Scientist: Which surface of the target does this nanobody cover? The target is a TNase-like domain-containing protein from Bacillales.

Target sequence: MDEALVIPIGQVPVTFVDTVDGDTIKVRVKGKIETVRYLLIDTPESKKPDMCIQPYAMAAYLRNDELVKSGILTIELEQENTKDSYGRLLAYVYVDGKSVQETLLKEGFARVGYIMKPPYRYLDLYRDDESLARREKLNIWSRPNFVTKWGFSWCVS

Starting binder: EVQLVESGGGVVQPGGSLRLSCAASGFSISDDYMYWYRQAAGIERELIASISPDGSTSYVDSVKGRFTISRDNSENTMYLQMNSLRAEDTGLYYCALLEDVSSIRLLFSPGSFYWGQGTLVTVSS

Folding the sequences together gives this model.
């Protein structure tokens, strides 16, 4: 739509520290560093050198990095699912009020995934965004059988 | 005690300028991030600009190029220079500071900020 994007009070401003991969960043909030794992999306991963690298892992990383550095970074939590078992903060991530998750989904760098306890405020919206990228066979969707129910099925060696 | 007092609001015509002030006490404005929020009638408050401890500034697209944050550490005051004002800029303007809280979940409520009372900006022809 043509409405201007806004940053509502429910989005807490945070300071960018580092991009970990396509679905994870580090931020500073009130002096403490938190690792933020993006809710409801999953991106391909890189492993150590000499290990399996999933296609599009670097592309997802670079696009995420570009997005989160481009303006005011804010995050929004669900009422439940605020941290995972690794102590990472689970959040929806925005730049200038625009969802990073939706952007990555629409561009075909992420799949809907990492779902724990429904309901989630944006799950249906994110599935619609994912469907757009899938129909256009963008990036991760350009390779048959690469995206699976549990993740990504193969590596570049 | 943290206190924030906004001033400088008023009525201006489209294309006009205003400078808002946020006088702070109980902390130094250079020790933490400070924010400007605005609230149009019937809409919840929205973040529009921020300034970091080292003076770096960031803005949402709708105000970028028109609004500028600055501060005077000796007067412990933050400013928002608003140029090329539009009708859409009409609203209450608040300066804000995030509260130190015991749990990160608490940061996601309006009570997690220290707020001023707001200063009204009306842009009308």
């Amino acid at each position: 739509m043509d409405e201007a994007l806004v940053i509502p009070i429910g989005q807490v401003p945070v300071t960018f520290v580092d991009t970990v991969d396509g679905d994870t960043i580090k931020v500073r909030v009130k002096g403490k560093i938190e690792t933020v794992r993006y809710l409801l999306i999953d991106t391909p991963e890189s492993k150590k050198p000499d290990m399996c690298i999933q296609p599009y892992a670097m592309a997802a990383y670079l696009r995420n990095d570009e997005l989160v550095k481009s303006g005011i970074l804010t995050i929004e939590l669900e009422q439940e699912n605020t941290k995972d078992s690794y102590g990472r903060l689970l959040a929806y991530v925005y730049v200038d009020g625009k969802s990073v998750q939706e952007t990555l989904l629409k561009e075909g760098f992420a799949r809907v995934g990492y779902i724990m306890k429904p309901p989630y405020r944006y799950l249906d919206l994110y599935r619609d965004d994912e469907s757009l990228a899938r129909r256009e066979k963008l990036n991760i969707w350009s390779r048959p059988n690469f995206v699976t129910k549990w993740g990504f099925s193969w590596c570049v060696s | 005690e943290v206190q924030l007092v906004e001033s400088g609001g008023g009525v201006v015509q489209p294309g006009g300028s205003l400078r808002l002030s946020c006088a702070a006490s109980g902390f130094s404005i250079s020790d933490d991030y400070m924010y400007w929020y605005r609230q149009a009638a019937g809409i919840e408050r929205e973040l529009i600009a921020s300034i970091s401890p080292d003076g770096s500034t960031s803005y949402v697209d709708s105000v970028k190029g028109r609004f500028t944050i600055s501060r005077d550490n000796s007067e412990n005051t933050m400013y928002l220079q608003m140029n090329s004002l539009r009708a859409e800029d009409t609203g209450l303007y608040y300066c804000a500071l995030l509260e130190d809280v015991s749990s990160i979940r608490l940061l996601f409520s309006p009570g997690s900020f220290y707020w001023g009372q707001g200063t009204l900006v009306t842009v009308s022809s």

Colleague: It covers a hydrophobic stretch near the target's N terminus, including Ile7, Ile9, Val12 and Pro13, and nearby strands and loops bearing Val29, Lys30 and Leu77. Numbering runs sequentially along each chain, with no antibody scheme. Every structure and binding outcome here is computed rather than measured.

Scientist: The binder's Asp32, in CDR1, forms a salt bridge with target Lys30. Estimate whether D32E improves, impairs or maintains binding.

Colleague: It likely impairs it, so the start remains the running best. Glu32 cannot be placed reliably. Since the charge is preserved, I infer that the extra length suits this site poorly.

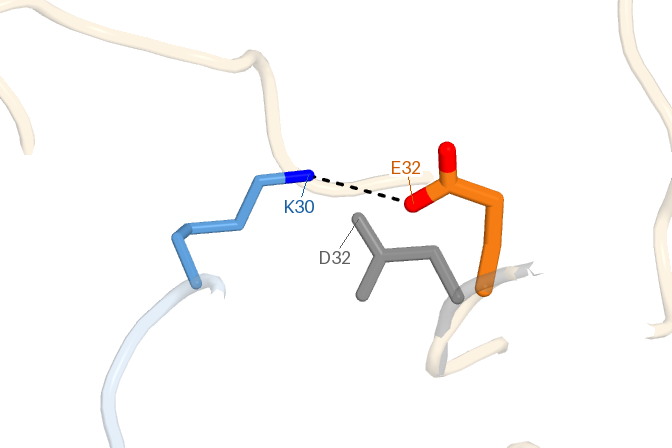
The D32E substitution beside target Lys30, with the old side chain gray, the new one orange and the target blue. Here and below, any dashes link polar atoms that lie close in one sampled model; the text counts only contacts that most of the models share.

Scientist: Binder Phe113, in CDR3, only grazes target Ile9 and Pro13. Might F113Y make this a weaker binder in the predictions?

Colleague: It is predicted to be stronger, in fact, and becomes the running best. Tyr113 rests against Ile9, while binder Arg45 trades its backbone hydrogen bond with Ile9 for packing. Closer seating around that hydrophobic side chain may explain the gain.

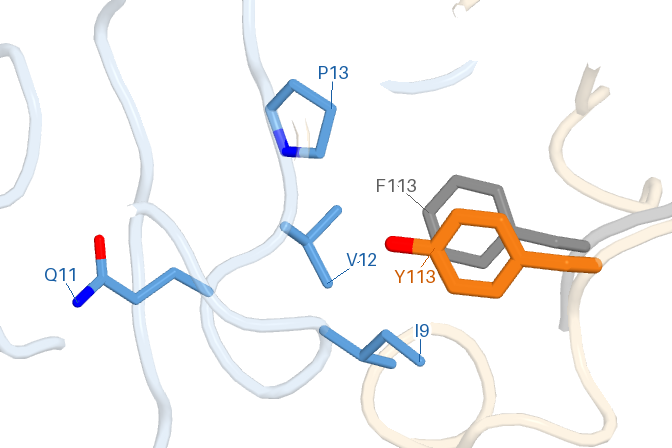
F113Y with target Ile9, Gln11, Val12 and Pro13.

Scientist: Binder Tyr33, in CDR1, lies against target Thr15 and hydrogen-bonds to it. Is Y33F something I'd regret ordering?

Colleague: Not really; predicted binding is about the same, and the running best keeps tyrosine. Phe33 lacks the hydroxyl and just brushes Thr15, suggesting that the hydrogen bond adds little.

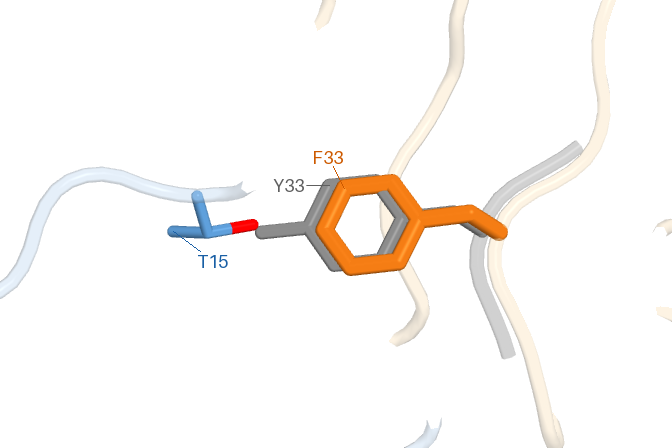
Y33F beside target Thr15.

Scientist: Binder Arg105, in CDR3, hydrogen-bonds to the backbone of target Gln79. Does R105V disrupt association?

Colleague: No, the modelled association is promoted, and Val105 is carried forward. It nestles against target Leu77 and Thr82, and binder Asp32 gains packing with target Lys30. A compact nonpolar group probably suits this patch better than a long, flexible, charged one.

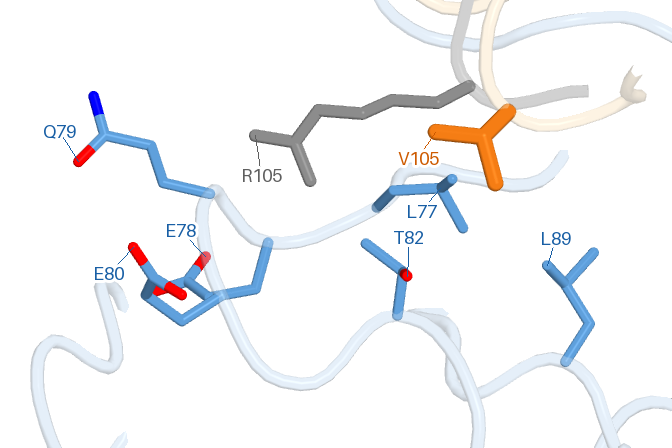
R105V among target Leu77, Gln79, Thr82 and their neighbours.

Scientist: This step pairs D32S with L107F. Binder Asp32 has its salt bridge and packing with target Lys30, while Leu107, in CDR3, skims target Val12, Val29 and Lys30. What is your estimate for binding?

Colleague: Likely much impaired, so neither is kept. The prediction gives no dependable placement for either residue. Serine gives up the charge that pairs with Lys30, and phenylalanine might crowd the same area, but their effects cannot be separated.

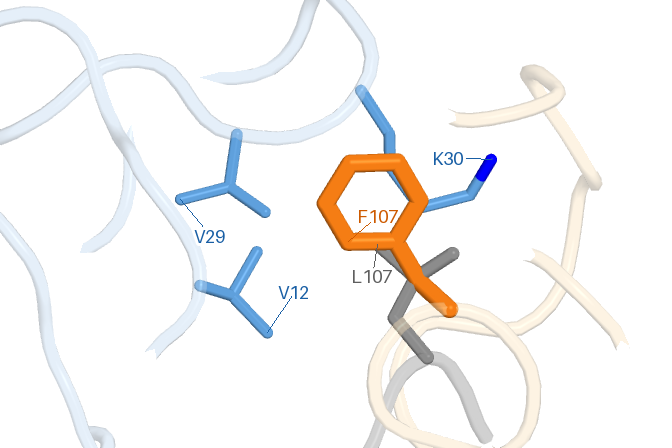
L107F with target Val12, Val29 and Lys30.

Scientist: In the running best, which now has Val105, binder Tyr33 still hydrogen-bonds to target Thr15. Would you expect Y33F to weaken this version?

Colleague: No, the prediction is roughly equivalent, and Tyr33 stays. Phe33 again makes only glancing contact with Thr15. Perhaps water replaces the lost hydrogen bond at little cost.

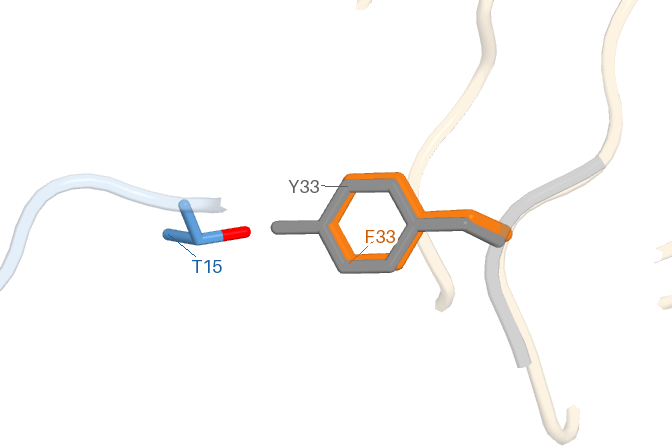
The Y33F substitution next to target Thr15.

Scientist: Binder Leu98, in CDR3, leans on target Lys30 and makes a backbone hydrogen bond with it. Would I regret ordering L98N?

Colleague: Probably; computed binding gets far worse, so leucine stays. Where Asn98 would sit is uncertain. It offers the same backbone groups, so I suspect the trouble is a polar amide replacing a hydrophobic side chain.

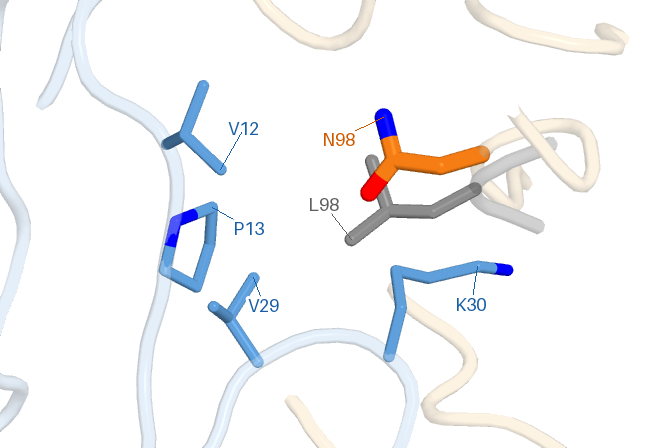
L98N with target Val12, Pro13, Val29 and Lys30.

Scientist: Binder Tyr113 sits against target Ile9. Does Y113M disrupt association?

Colleague: Yes, severely in the prediction, and Tyr113 is retained. Met113 holds no consistent contact with the target. Binder Asp32 loses its packing with target Lys30, although binder Val60 and Leu98 gain contact with target Asp96 and Val12, respectively. A flexible methionine may lack the support that a flat ring, particularly tyrosine's, gives beside Ile9.

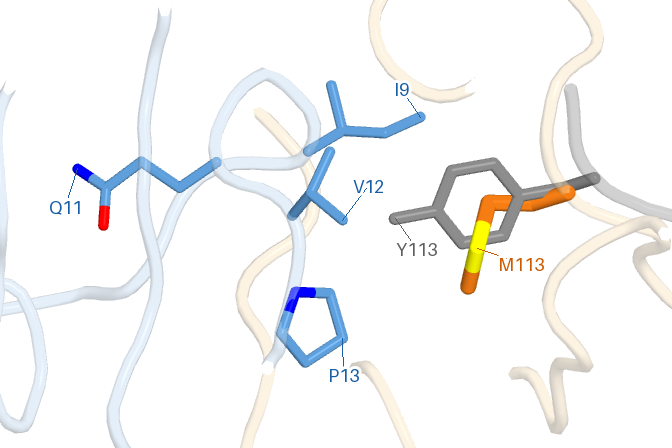
Y113M with target Ile9, Gln11, Val12 and Pro13.

Scientist: Binder Asp32 pairs with target Lys30, and Ser58, in CDR2, touches target Ile72. Do D32S and S58N together improve, impair or maintain binding?

Colleague: They likely impair it greatly, and the running best stands. Neither new residue has a trustworthy modelled position. Both steps containing D32S fare badly, which points toward the lost salt bridge, though neither isolates it.

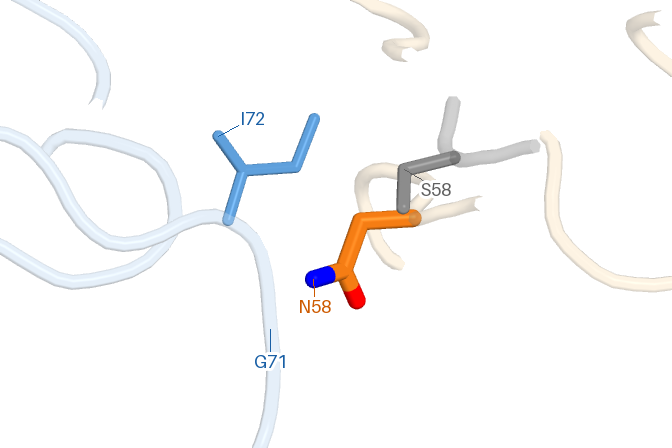
S58N beside target Gly71 and Ile72.

Scientist: Binder Ile104, in CDR3, fits against target Val29, Glu34 and Leu89. I wonder whether I104H is predicted to make a weaker binder.

Colleague: Yes, a far weaker one is predicted, so isoleucine remains. The contacts of His104 are unresolved. A flat, polar ring is plausibly a poor match for the aliphatic surfaces of Val29 and Leu89.

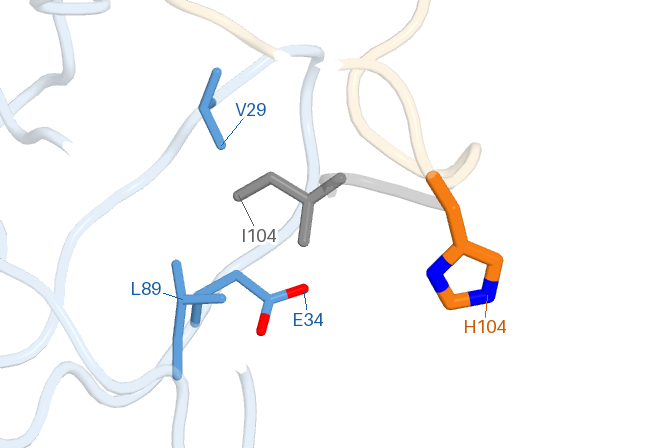
I104H, laid onto the earlier design's pose, with target Val29, Glu34 and Leu89.

Scientist: Back to binder Ser58, against target Ile72. Is S58R an order I'd regret?

Colleague: Not really; expected binding is essentially unchanged, and serine stays. Arg58 lies along target Gly71 and Ile72 and hydrogen-bonds to the Gly71 backbone. The cost of restraining a long side chain may cancel what those contacts offer.

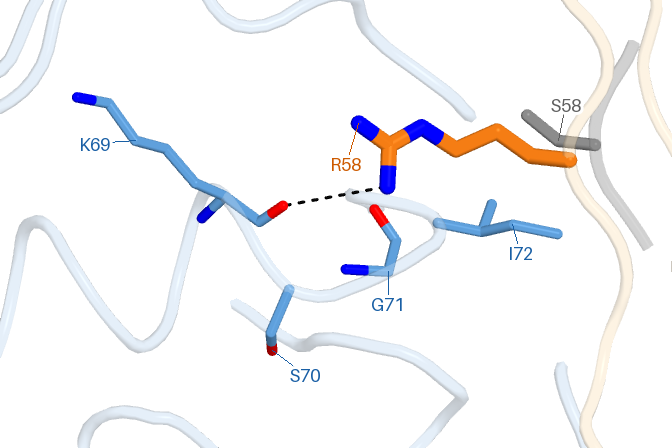
S58R with target Lys69, Ser70, Gly71 and Ile72.

Scientist: Does I104L disrupt association, given that binder Ile104 meets target Val29, Glu34 and Leu89?

Colleague: Yes, modelled association suffers, though less than with histidine, and Ile104 is kept. Leu104 still reaches Val29 and Glu34 but loses Leu89. Hydrophobicity alone seems insufficient: where the side chain branches also appears to matter.

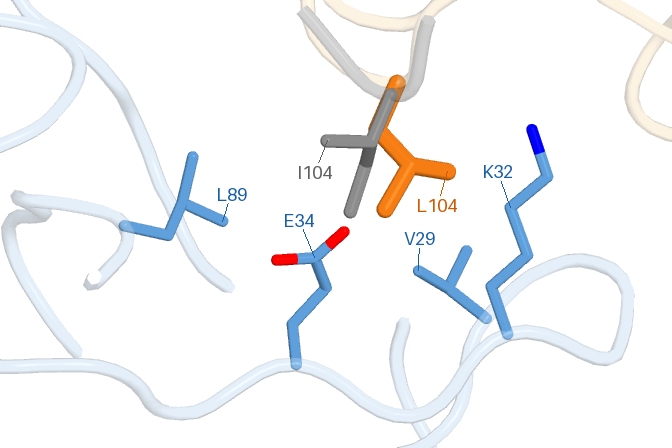
I104L with target Val29, Lys32, Glu34 and Leu89.

Scientist: Binder Leu98 has its packing and backbone hydrogen bond with target Lys30. Estimate what L98F does to binding.

Colleague: It likely impairs it badly, leaving the running best as it is. No reliable arrangement emerges for Phe98, so contacts cannot explain the loss. With both a polar amide and a bulky ring disfavored, I infer a need for a moderately sized aliphatic residue.

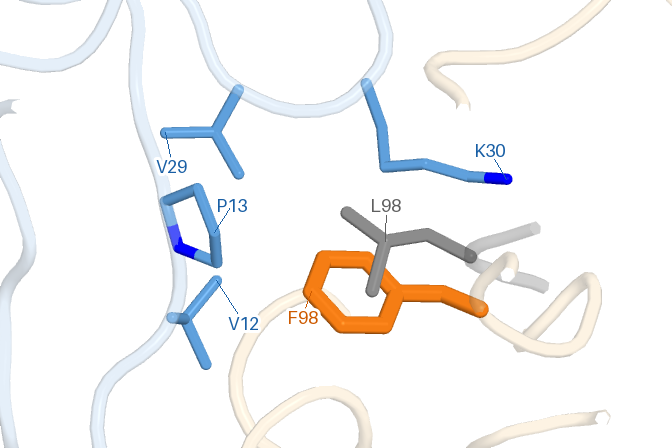
L98F with target Val12, Pro13, Val29 and Lys30.

Scientist: Binder Tyr35, in CDR1, rests on target Pro13, and Glu99, in CDR3, scarcely reaches target Lys30. Might Y35R with E99Q weaken predicted binding?

Colleague: It is computed to be stronger, in fact, and both enter the running best. Arg35 still rests on Pro13, Gln99 still scarcely reaches Lys30, and binder Leu98 loses its packing with Lys30. These contacts do not explain the gain, and neither substitution can take the credit alone.

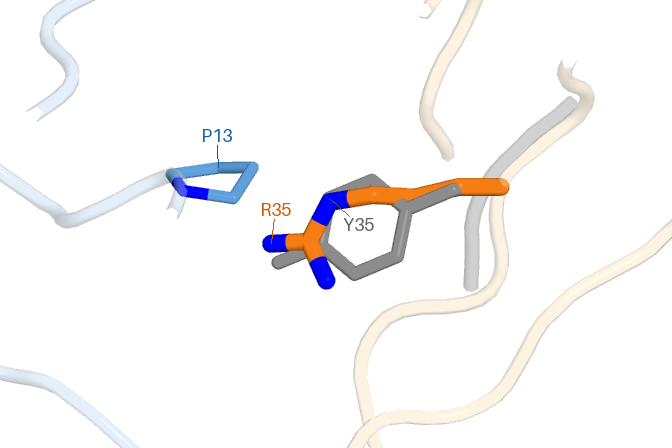
Y35R beside target Pro13.

Scientist: Binder Ser28, in CDR1, has no persistent contact with the target. Would I regret ordering S28T?

Colleague: Not really; predicted binding hardly changes, and Ser28 stays. Thr28 makes no lasting contact either, so its extra methyl probably lies outside the interface.

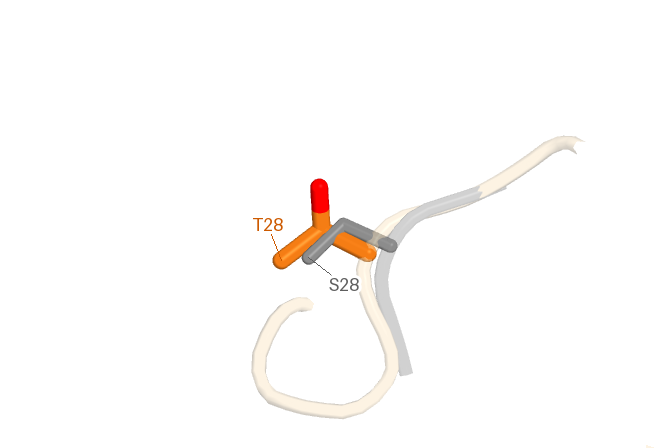
S28T on the binder, with no target residue near enough to draw.

Scientist: Which design ranks best overall?

Colleague: The one carrying Y35R, E99Q, R105V and F113Y. It ranks far above the start in the predictions, with moderate confidence in its modelled interface.

Its sequence: EVQLVESGGGVVQPGGSLRLSCAASGFSISDDYMRWYRQAAGIERELIASISPDGSTSYVDSVKGRFTISRDNSENTMYLQMNSLRAEDTGLYYCALLQDVSSIVLLFSPGSYYWGQGTLVTVSS

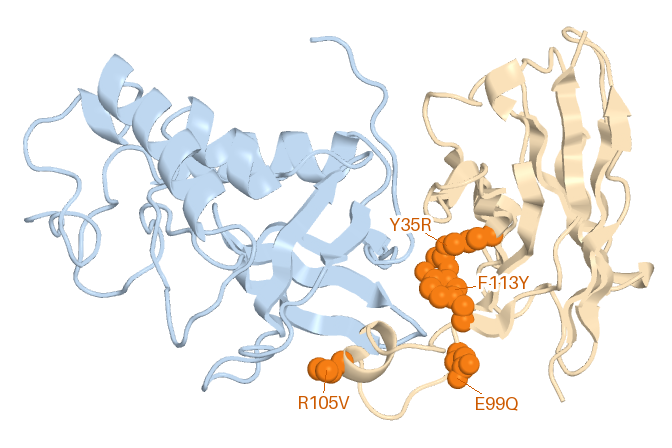
The whole final complex, with the target pale blue, the binder pale orange and side chains that differ from the start as orange spheres.

Scientist: What does this target want from a binder?

Colleague: The predictions favor well-fitted hydrophobic contacts alongside a precise charge pairing. On the binder, that means isoleucine at 104 against target Val29 and Leu89, compact valine at 105 against target Leu77 and Thr82, leucine at 98, and a short acidic aspartate at 32 facing target Lys30. They favor tyrosine at 113, although its packing with target Ile9 is not evident in the final model, and Arg35 with Gln99 as a pair.

Other modelled contacts go untested by substitution. Binder Asp100 also pairs with target Lys30, and binder Phe108 meets target Val12, Ile75, Glu76 and Leu77. Framework residues, including Tyr37, Arg45, Leu47 and Trp115, hold the target's Ile7 and Ile9 through packing and backbone hydrogen bonds.

Binder positions 28, 33 and 58 tolerate the single substitutions tried, and an extra hydrogen bond brings no automatic gain. The predictions argue against lengthening Asp32 and probably against removing its charge, against polar or aromatic replacements at 98, against reshaping Ile104, and against giving up the ring at 113.